Student: What surface does this antibody Fv cover? Its target is a small secreted protein from leotiomyceta fungi, possibly just one domain.

Target sequence: MRFFTTTVAIMAGLSASGSAFVIHTYSDEKCEKAVQKDVNIWDSSCADWIDGFKSFKIKTWGGKHQKAYFFAQGGCSSLPGAIDSGYVDSSTHDYKLGECNSYGDTSVNAVNSLAG

Starting antibody: VH: DVQLQESGPSLVKPSQTLSLTCSVTGDSEPGLPISWIRKFPGNRLEYMGYVVSDDYIYYNPSLKSRISITRDTSKNQYYLDLNSVTTEDTATYYCANLNLEYWGQGTLVTVSA VL: DIVLTQSPATLSVTPGNSVSLSCRASQSVGTVLHWYQQKSHESPRLLIKYATTLDSGIPSRFRGRGRGTRFRLSINSVETEDFGMYFCQQSYSLPPTFGGGTKLEIK

Predicted complex (target, then binder):
Amino acid sequence: MRFFTTTVAIMAGLSASGSAFVIHTYSDEKCEKAVQKDVNIWDSSCADWIDGFKSFKIKTWGGKHQKAYFFAQGGCSSLPGAIDSGYVDSSTHDYKLGECNSYGDTSVNAVNSLAG
Amino acid sequence: DVQLQESGPSLVKPSQTLSLTCSVTGDSEPGLPISWIRKFPGNRLEYMGYVVSDDYIYYNPSLKSRISITRDTSKNQYYLDLNSVTTEDTATYYCANLNLEYWGQGTLVTVSA
Amino acid sequence: DIVLTQSPATLSVTPGNSVSLSCRASQSVGTVLHWYQQKSHESPRLLIKYATTLDSGIPSRFRGRGRGTRFRLSINSVETEDFGMYFCQQSYSLPPTFGGGTKLEIK
Repeated sequence: MRFFTTTVAIMAGLSASGSAFVIHTYSDEKCEKAVQKDVNIWDSSCADWIDGFKSFKIKTWGGKHQKAYFFAQGGCSSLPGAIDSGYVDSSTHDYKLGECNSYGDTSVNAVNSLAG
Repeated sequence: DVQLQESGPSLVKPSQTLSLTCSVTGDSEPGLPISWIRKFPGNRLEYMGYVVSDDYIYYNPSLKSRISITRDTSKNQYYLDLNSVTTEDTATYYCANLNLEYWGQGTLVTVSA
Repeated sequence: DIVLTQSPATLSVTPGNSVSLSCRASQSVGTVLHWYQQKSHESPRLLIKYATTLDSGIPSRFRGRGRGTRFRLSINSVETEDFGMYFCQQSYSLPPTFGGGTKLEIK
């Protein structure tokens, strides 16, 4: 699976058919200046951006117990260092579909998700 | 609200395995990612490791061959085993959520002959 | 491992005065640096996350600043309940590490 050409790499795991959740990304804090649509965040895979994004919307939920981790720095190597995390599974979710999420002036530069 | 509580023996003999339990209550579904931390006499804190899932576990390299972190999601409990302890493993042991926002009360474990 | 060096080791202050605690990292941790308070016989309490963000319920007299390798925790008008140990902690790189602490004590 390939994201847009400039900044995103997804390393498909051994379970390529695993759960994913989907986001739309924006360059402003209010979800008005779209950058990417339909970005798949695959289970146990790190999505990474050089320039990042300032806001995002959840488009689709992930699998059971899927939890998203959002990082201000590139890379997903230190899970305790995530600036935010929340459930993105279909039954328990800490977000609302289509609602704008932002961390103020802080950009998100990497996203991972893991099933618990 | 989510609460964490450590339990286990307060005294362990050298060369034995230190075994602790972190019990989690108040969460809406089991499987909260958990970190283990210890504080030595003299106020030095050491991060020991975390568990996110049965297939996603981290151990501090300083402890690598001696530490095991496991969980039982049906009981919402997490287990820390530290093998071959010495008196230098005397510390207060804490569990906390993954990013260390909220901690258990801690349990002092003394390793002594 | 990233070493966090806190200074001073002990800071004596009269209630009502303001103080500043230092944390220096051996290499950049970006903004992934947190501050904790620990009083005798209590668990660590998160004060500041991500260098500058007050955790919920923390009094506004606490303020964090810094990025990269140099960080400070300020307490404006110290109150009697503020005495105790203060630790910085980084989660930028594994393993997460803690500073050696600063003891804030009454002068």

Tutor: It covers the target's short Leu79-Pro80-Gly81 helix and the neighbouring strands and loops. Numbering runs sequentially along each chain. Every structure and binding change here is computed rather than measured.

Student: Would heavy-chain valine 52 to glutamate with heavy-chain leucine 98 to threonine be worth keeping?

Tutor: No, predicted binding declines sharply. In the parent sequence, Val52 rests against target Leu114, and Leu98 against target Tyr69, Leu79 and Pro80. The mutant cannot be placed reliably. Polar side chains probably suit these greasy spots poorly, though either mutation could be responsible.

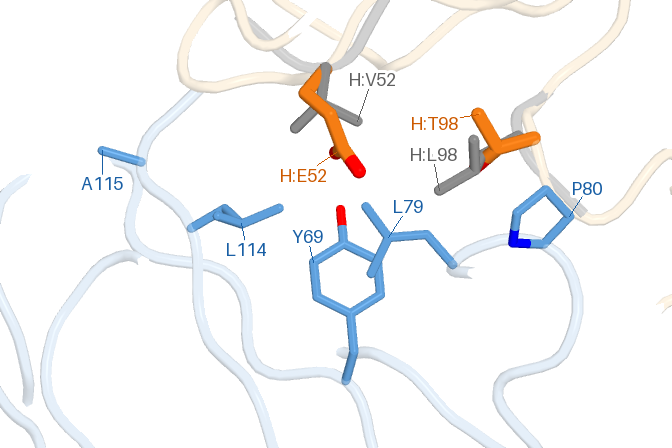
Heavy-chain valine 52 to glutamate and leucine 98 to threonine are overlaid on the parent pose near target Tyr69, Leu79, Pro80 and Leu114, with old side chains gray, new ones orange and target residues blue. In every panel, a dashed line is a polar contact in that particular model; the text follows the consensus of the predictions, so the two can differ.

Student: Would heavy-chain leucine 32 to isoleucine tighten or loosen the grip?

Tutor: Neither, by prediction. Leucine grazes target Lys67 and Tyr87, and isoleucine only Tyr87, so little seems at stake. Heavy-chain Glu29 gains contact with Tyr87, but the parent sequence stays.

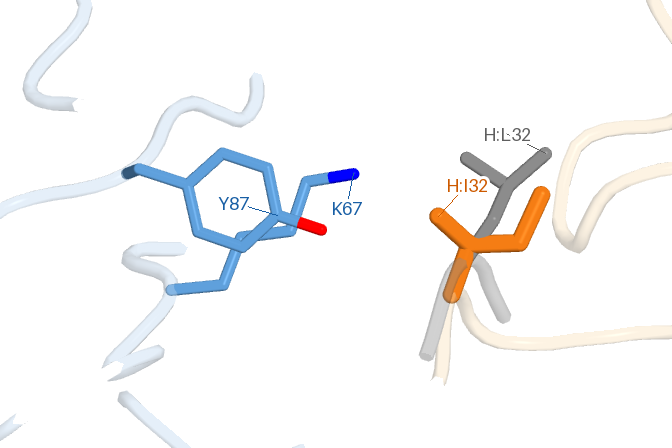
Heavy-chain leucine 32 to isoleucine is shown with target Lys67 and Tyr87.

Student: Does light-chain tyrosine 50 to valine reduce binding?

Tutor: No, predicted binding holds, though the mutation is not kept. This CDR-L2 tyrosine hydrogen-bonds to the backbone of target Gly81, Ala82 and Ile83. Valine merely leans on Ile83, suggesting those bonds add little overall.

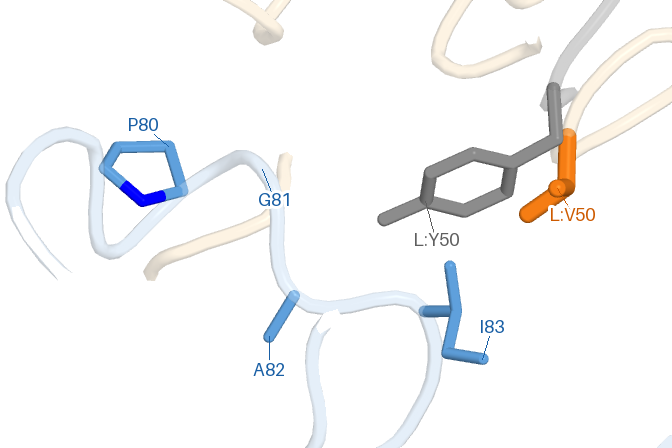
Light-chain tyrosine 50 to valine appears beside target Gly81, Ala82 and Ile83.

Student: Is light-chain glycine 30 to alanine expected to keep, gain or lose binding?

Tutor: It is expected to keep it. Neither residue touches the target consistently from this CDR-L1 position, and glycine stays.

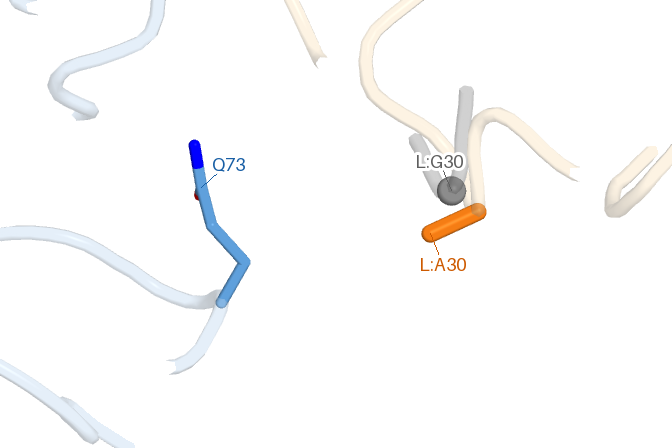
Light-chain glycine 30 to alanine is drawn with target Gln73.

Student: Does heavy-chain proline 33 to methionine with light-chain serine 91 to glutamine strengthen or weaken binding?

Tutor: It is predicted to weaken it greatly. Pro33 only brushes target Lys67 and Tyr69, while Ser91 touches target Pro80 and hydrogen-bonds through its backbone to target Ser78. Longer side chains may crowd the interface, but there is no dependable mutant structure to confirm that.

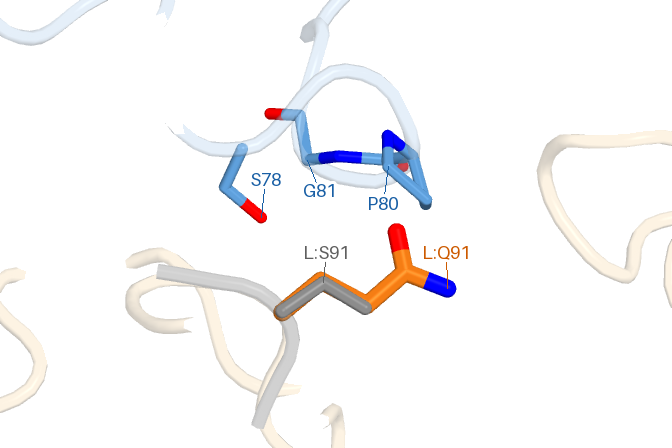
Light-chain serine 91 to glutamine is shown near target Ser78, Pro80 and Gly81.

Student: Would heavy-chain asparagine 99 to leucine be worth adopting?

Tutor: Yes, predicted binding improves, and this mutant becomes the parent sequence. The CDR-H3 asparagine touches target Pro80, whereas leucine also reaches target Asp84. Extra nonpolar coverage plausibly outweighs two losses: heavy-chain Tyr56's contact with target Leu79, and light-chain Tyr50's hydrogen bond to target Ala82.

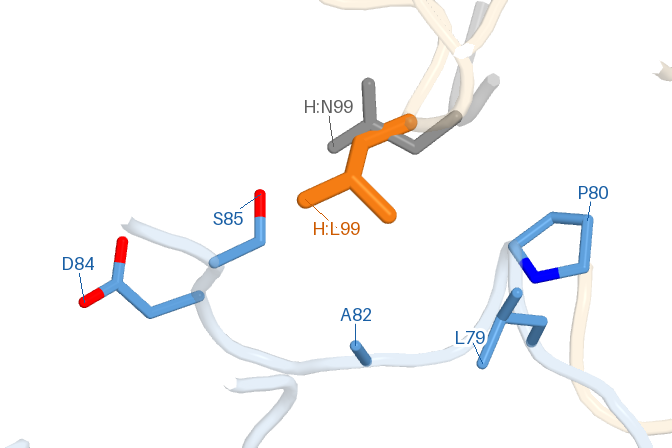
Heavy-chain asparagine 99 to leucine appears with target Pro80 and Asp84.

Student: Would light-chain leucine 94 to tyrosine tighten or loosen the grip?

Tutor: Loosen it, in the model, so leucine stays. Both residues lie against target Ser78 and Pro80, and tyrosine even adds a hydrogen bond to the backbone of target Leu79. The contacts do not explain the decline.

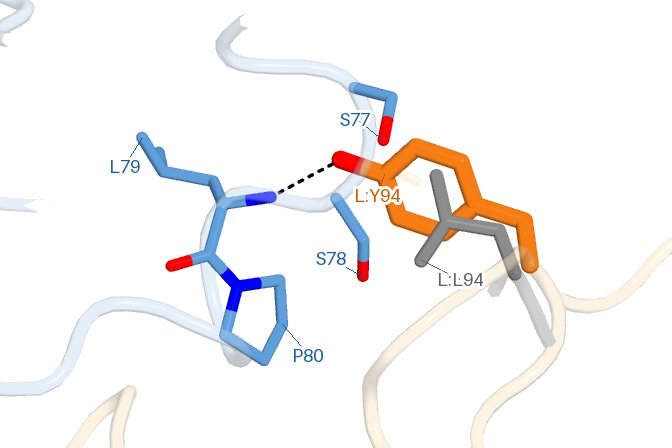
Light-chain leucine 94 to tyrosine is drawn beside target Ser78, Leu79 and Pro80.

Student: Does heavy-chain leucine 98 to tyrosine reduce binding?

Tutor: Yes, predicted binding falls steeply. Leucine nestles against target Tyr69, Leu79 and Pro80, while the mutant finds no convincing placement. Together with the earlier threonine mutant, this hints that both size and nonpolar character matter here.

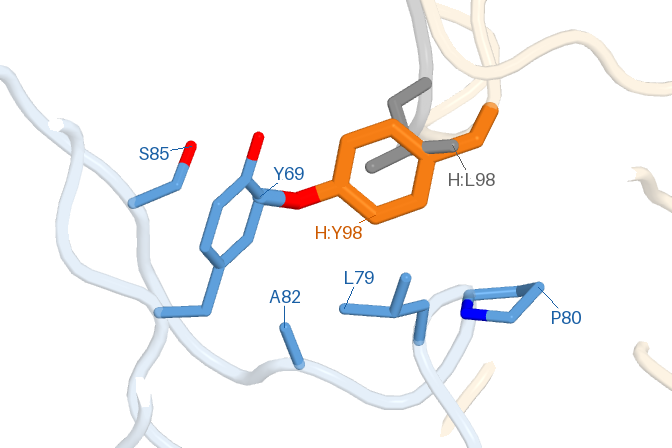
Heavy-chain leucine 98 to tyrosine is shown with target Tyr69, Leu79 and Pro80.

Student: Should heavy-chain leucine 32 to isoleucine with heavy-chain leucine 99 to valine keep, gain or lose binding?

Tutor: It is expected to lose binding. Ile32 has no stable contact, and Val99 keeps target Pro80 but misses Asp84. Heavy-chain Glu29 also loses hydrogen bonds to target His65 and Thr92. Since Ile32 alone is neutral in the starting antibody, the shorter valine is the likelier cause.

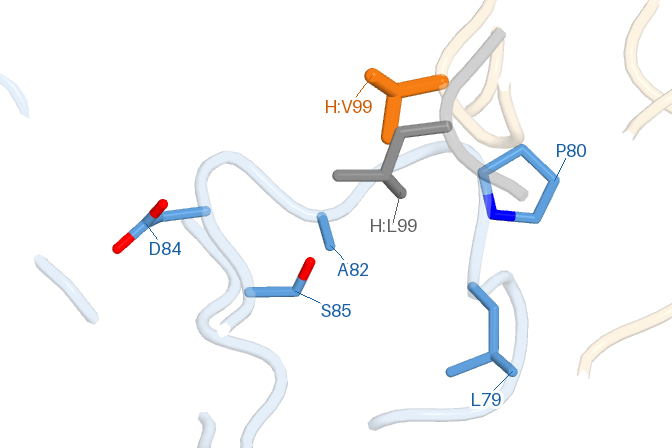
Heavy-chain leucine 99 to valine appears near target Pro80 and Asp84.

Student: Does heavy-chain tyrosine 50 to isoleucine with light-chain serine 93 to threonine strengthen or weaken binding?

Tutor: It is predicted to weaken it severely. Tyr50 lies against target Leu79 and Pro80, while Ser93 only skims target Ser78. Losing the broad ring may matter more, but the mutations come together and the mutant's placement is uncertain.

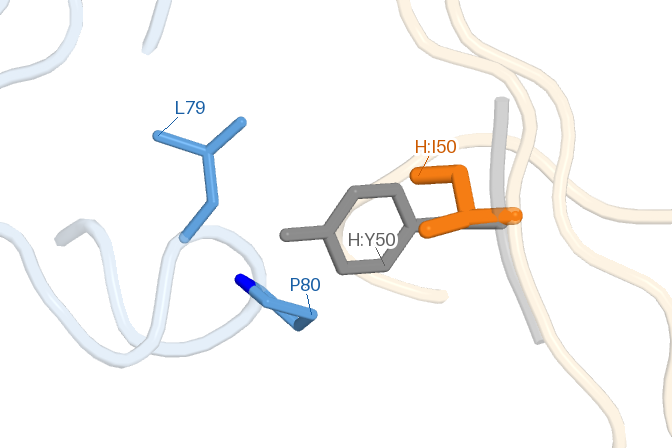
Heavy-chain tyrosine 50 to isoleucine is overlaid on the parent pose beside target Leu79 and Pro80.

Student: Would heavy-chain leucine 32 to tyrosine with light-chain tyrosine 92 to phenylalanine be worth keeping?

Tutor: No, predicted binding declines. Tyr32 just grazes target Tyr87. Phe92 still touches target Gln73, but its backbone no longer hydrogen-bonds there, and heavy-chain Glu29 lets go of target Thr92. Neither mutation can be blamed alone.

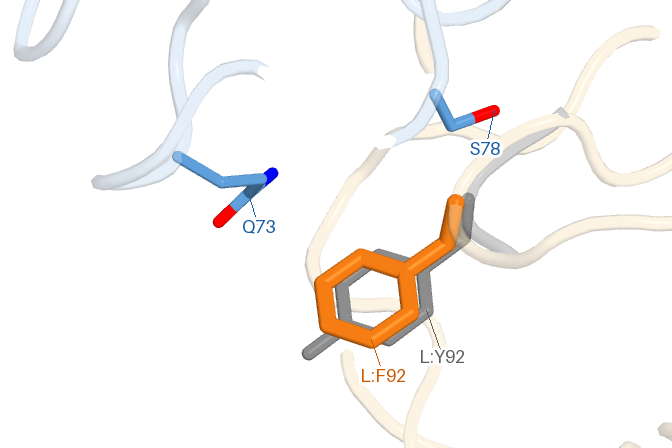
Light-chain tyrosine 92 to phenylalanine is drawn with target Gln73 and Ser78.

Student: Would heavy-chain proline 33 to glutamine with heavy-chain leucine 99 to serine tighten or loosen the grip?

Tutor: Loosen it, by prediction. Gln33 adds hydrogen bonds to target Lys67 and Tyr69, but Ser99 loses target Asp84 and scarcely reaches Pro80. Heavy-chain Glu29 also loses both its hydrogen bonds. The new polar contacts apparently cannot compensate.

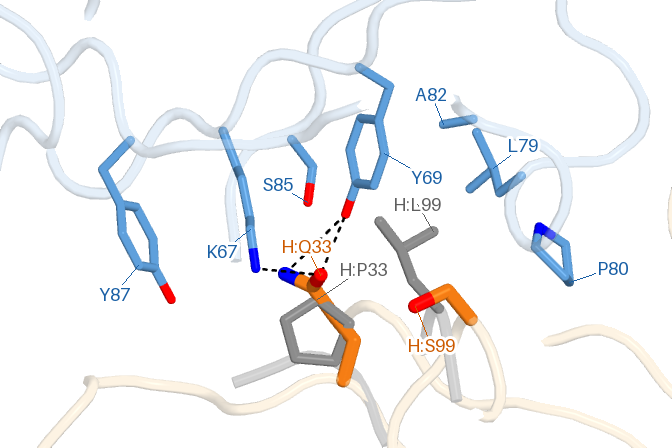
Heavy-chain proline 33 to glutamine and leucine 99 to serine appear with target Lys67, Tyr69 and Pro80.

Student: Does light-chain tyrosine 92 to leucine reduce binding?

Tutor: Yes, it reduces predicted binding. Leucine still touches target Gln73, but the backbone hydrogen bond disappears, as does heavy-chain Glu29's bond to target Thr92. Tyrosine may help position CDR-L3.

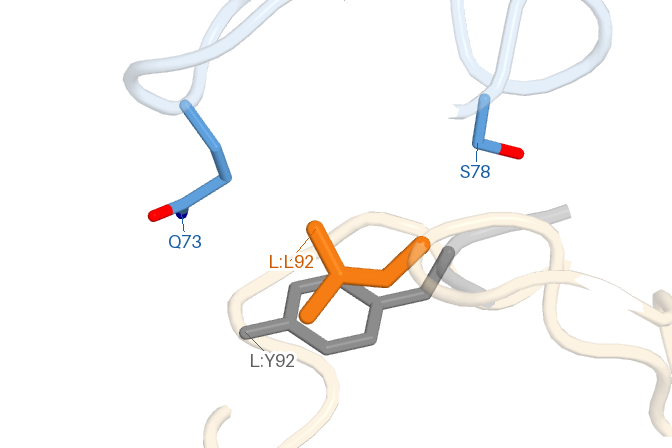
Light-chain tyrosine 92 to leucine is shown beside target Gln73 and Ser78.

Student: Should heavy-chain serine 53 to asparagine with light-chain tyrosine 50 to valine keep, gain or lose binding?

Tutor: It is expected to gain binding, and both mutations join the parent sequence. Ser53 hardly reaches target Ala115, whereas the longer asparagine hydrogen-bonds to its backbone. At target Gly116, heavy-chain Pro33 gains contact and heavy-chain Arg71 loses a hydrogen bond. Val50 gives up tyrosine's hydrogen bonds but still touches target Ile83. Valine alone is neutral in the starting antibody, which points to Asn53, although the two may cooperate.

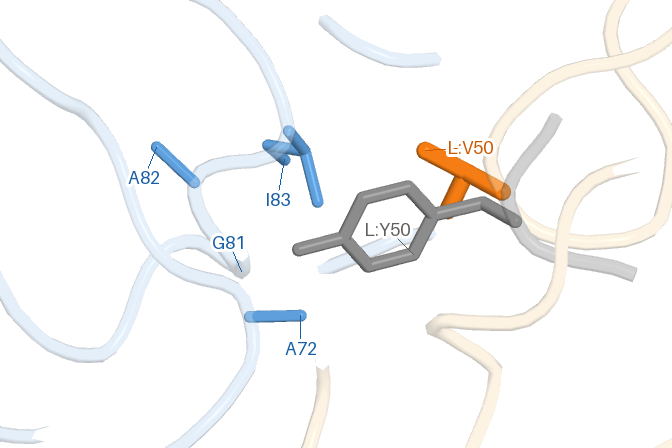
Light-chain tyrosine 50 to valine is drawn near target Gly81, Ala82 and Ile83.

Student: Does heavy-chain leucine 99 to alanine with light-chain tyrosine 92 to phenylalanine strengthen or weaken binding?

Tutor: It is predicted to weaken it greatly. Ala99 loses target Asp84 and only brushes Pro80, while heavy-chain Pro33 leaves target Gly116. Phe92 keeps both interactions with target Gln73 here, so suspicion falls on alanine, without proof.

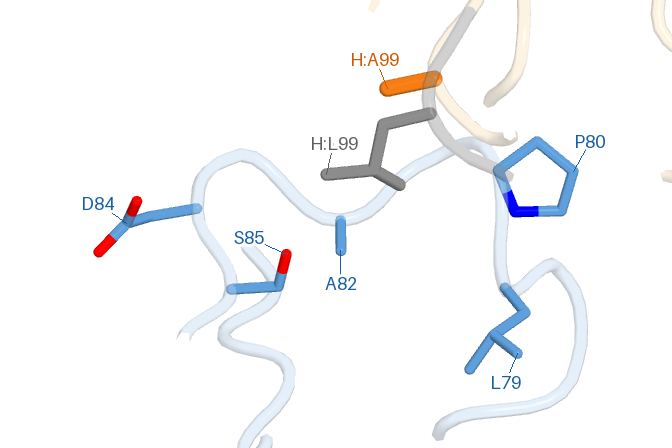
Heavy-chain leucine 99 to alanine appears with target Pro80 and Asp84.

Student: Which design is best overall?

Tutor: The one combining heavy-chain serine 53 to asparagine, heavy-chain asparagine 99 to leucine and light-chain tyrosine 50 to valine. It is predicted to bind far better than the starting antibody, with a confidently modelled interface.

Its sequence: VH: DVQLQESGPSLVKPSQTLSLTCSVTGDSEPGLPISWIRKFPGNRLEYMGYVVNDDYIYYNPSLKSRISITRDTSKNQYYLDLNSVTTEDTATYYCANLLLEYWGQGTLVTVSA VL: DIVLTQSPATLSVTPGNSVSLSCRASQSVGTVLHWYQQKSHESPRLLIKVATTLDSGIPSRFRGRGRGTRFRLSINSVETEDFGMYFCQQSYSLPPTFGGGTKLEIK

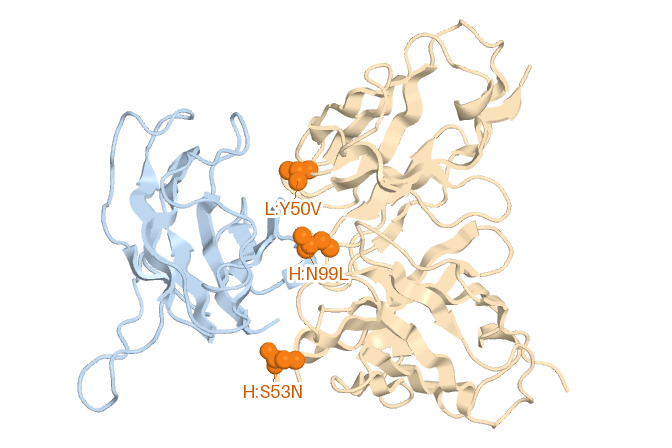
The final complex shows the target in pale blue, the antibody in pale orange and the mutated side chains as orange spheres.

Student: What does this target want from a binder?

Tutor: The predictions favor a snug, largely nonpolar cradle around target Leu79 and Pro80. Heavy-chain Tyr50, Leu98 and Leu99 supply an aromatic ring and two full-length aliphatic side chains, joined by light-chain Leu94, Pro96 and the small Ser91. Nearby, heavy-chain Val52 and Tyr56 cover target Leu114.

Around that core, they favor heavy-chain Asn53 bonding to the backbone of target Ala115, light-chain Tyr92 against target Gln73, and probably heavy-chain Glu29 bonding to target His65 and Thr92. Valine suffices at light-chain position 50.

They disfavor tyrosine at heavy-chain position 98 or light-chain position 94, and leucine at light-chain position 92. Paired mutations also argue against shrinking heavy-chain Leu99 or making the nonpolar contacts polar. An added hydrogen bond is no guarantee of better predicted binding.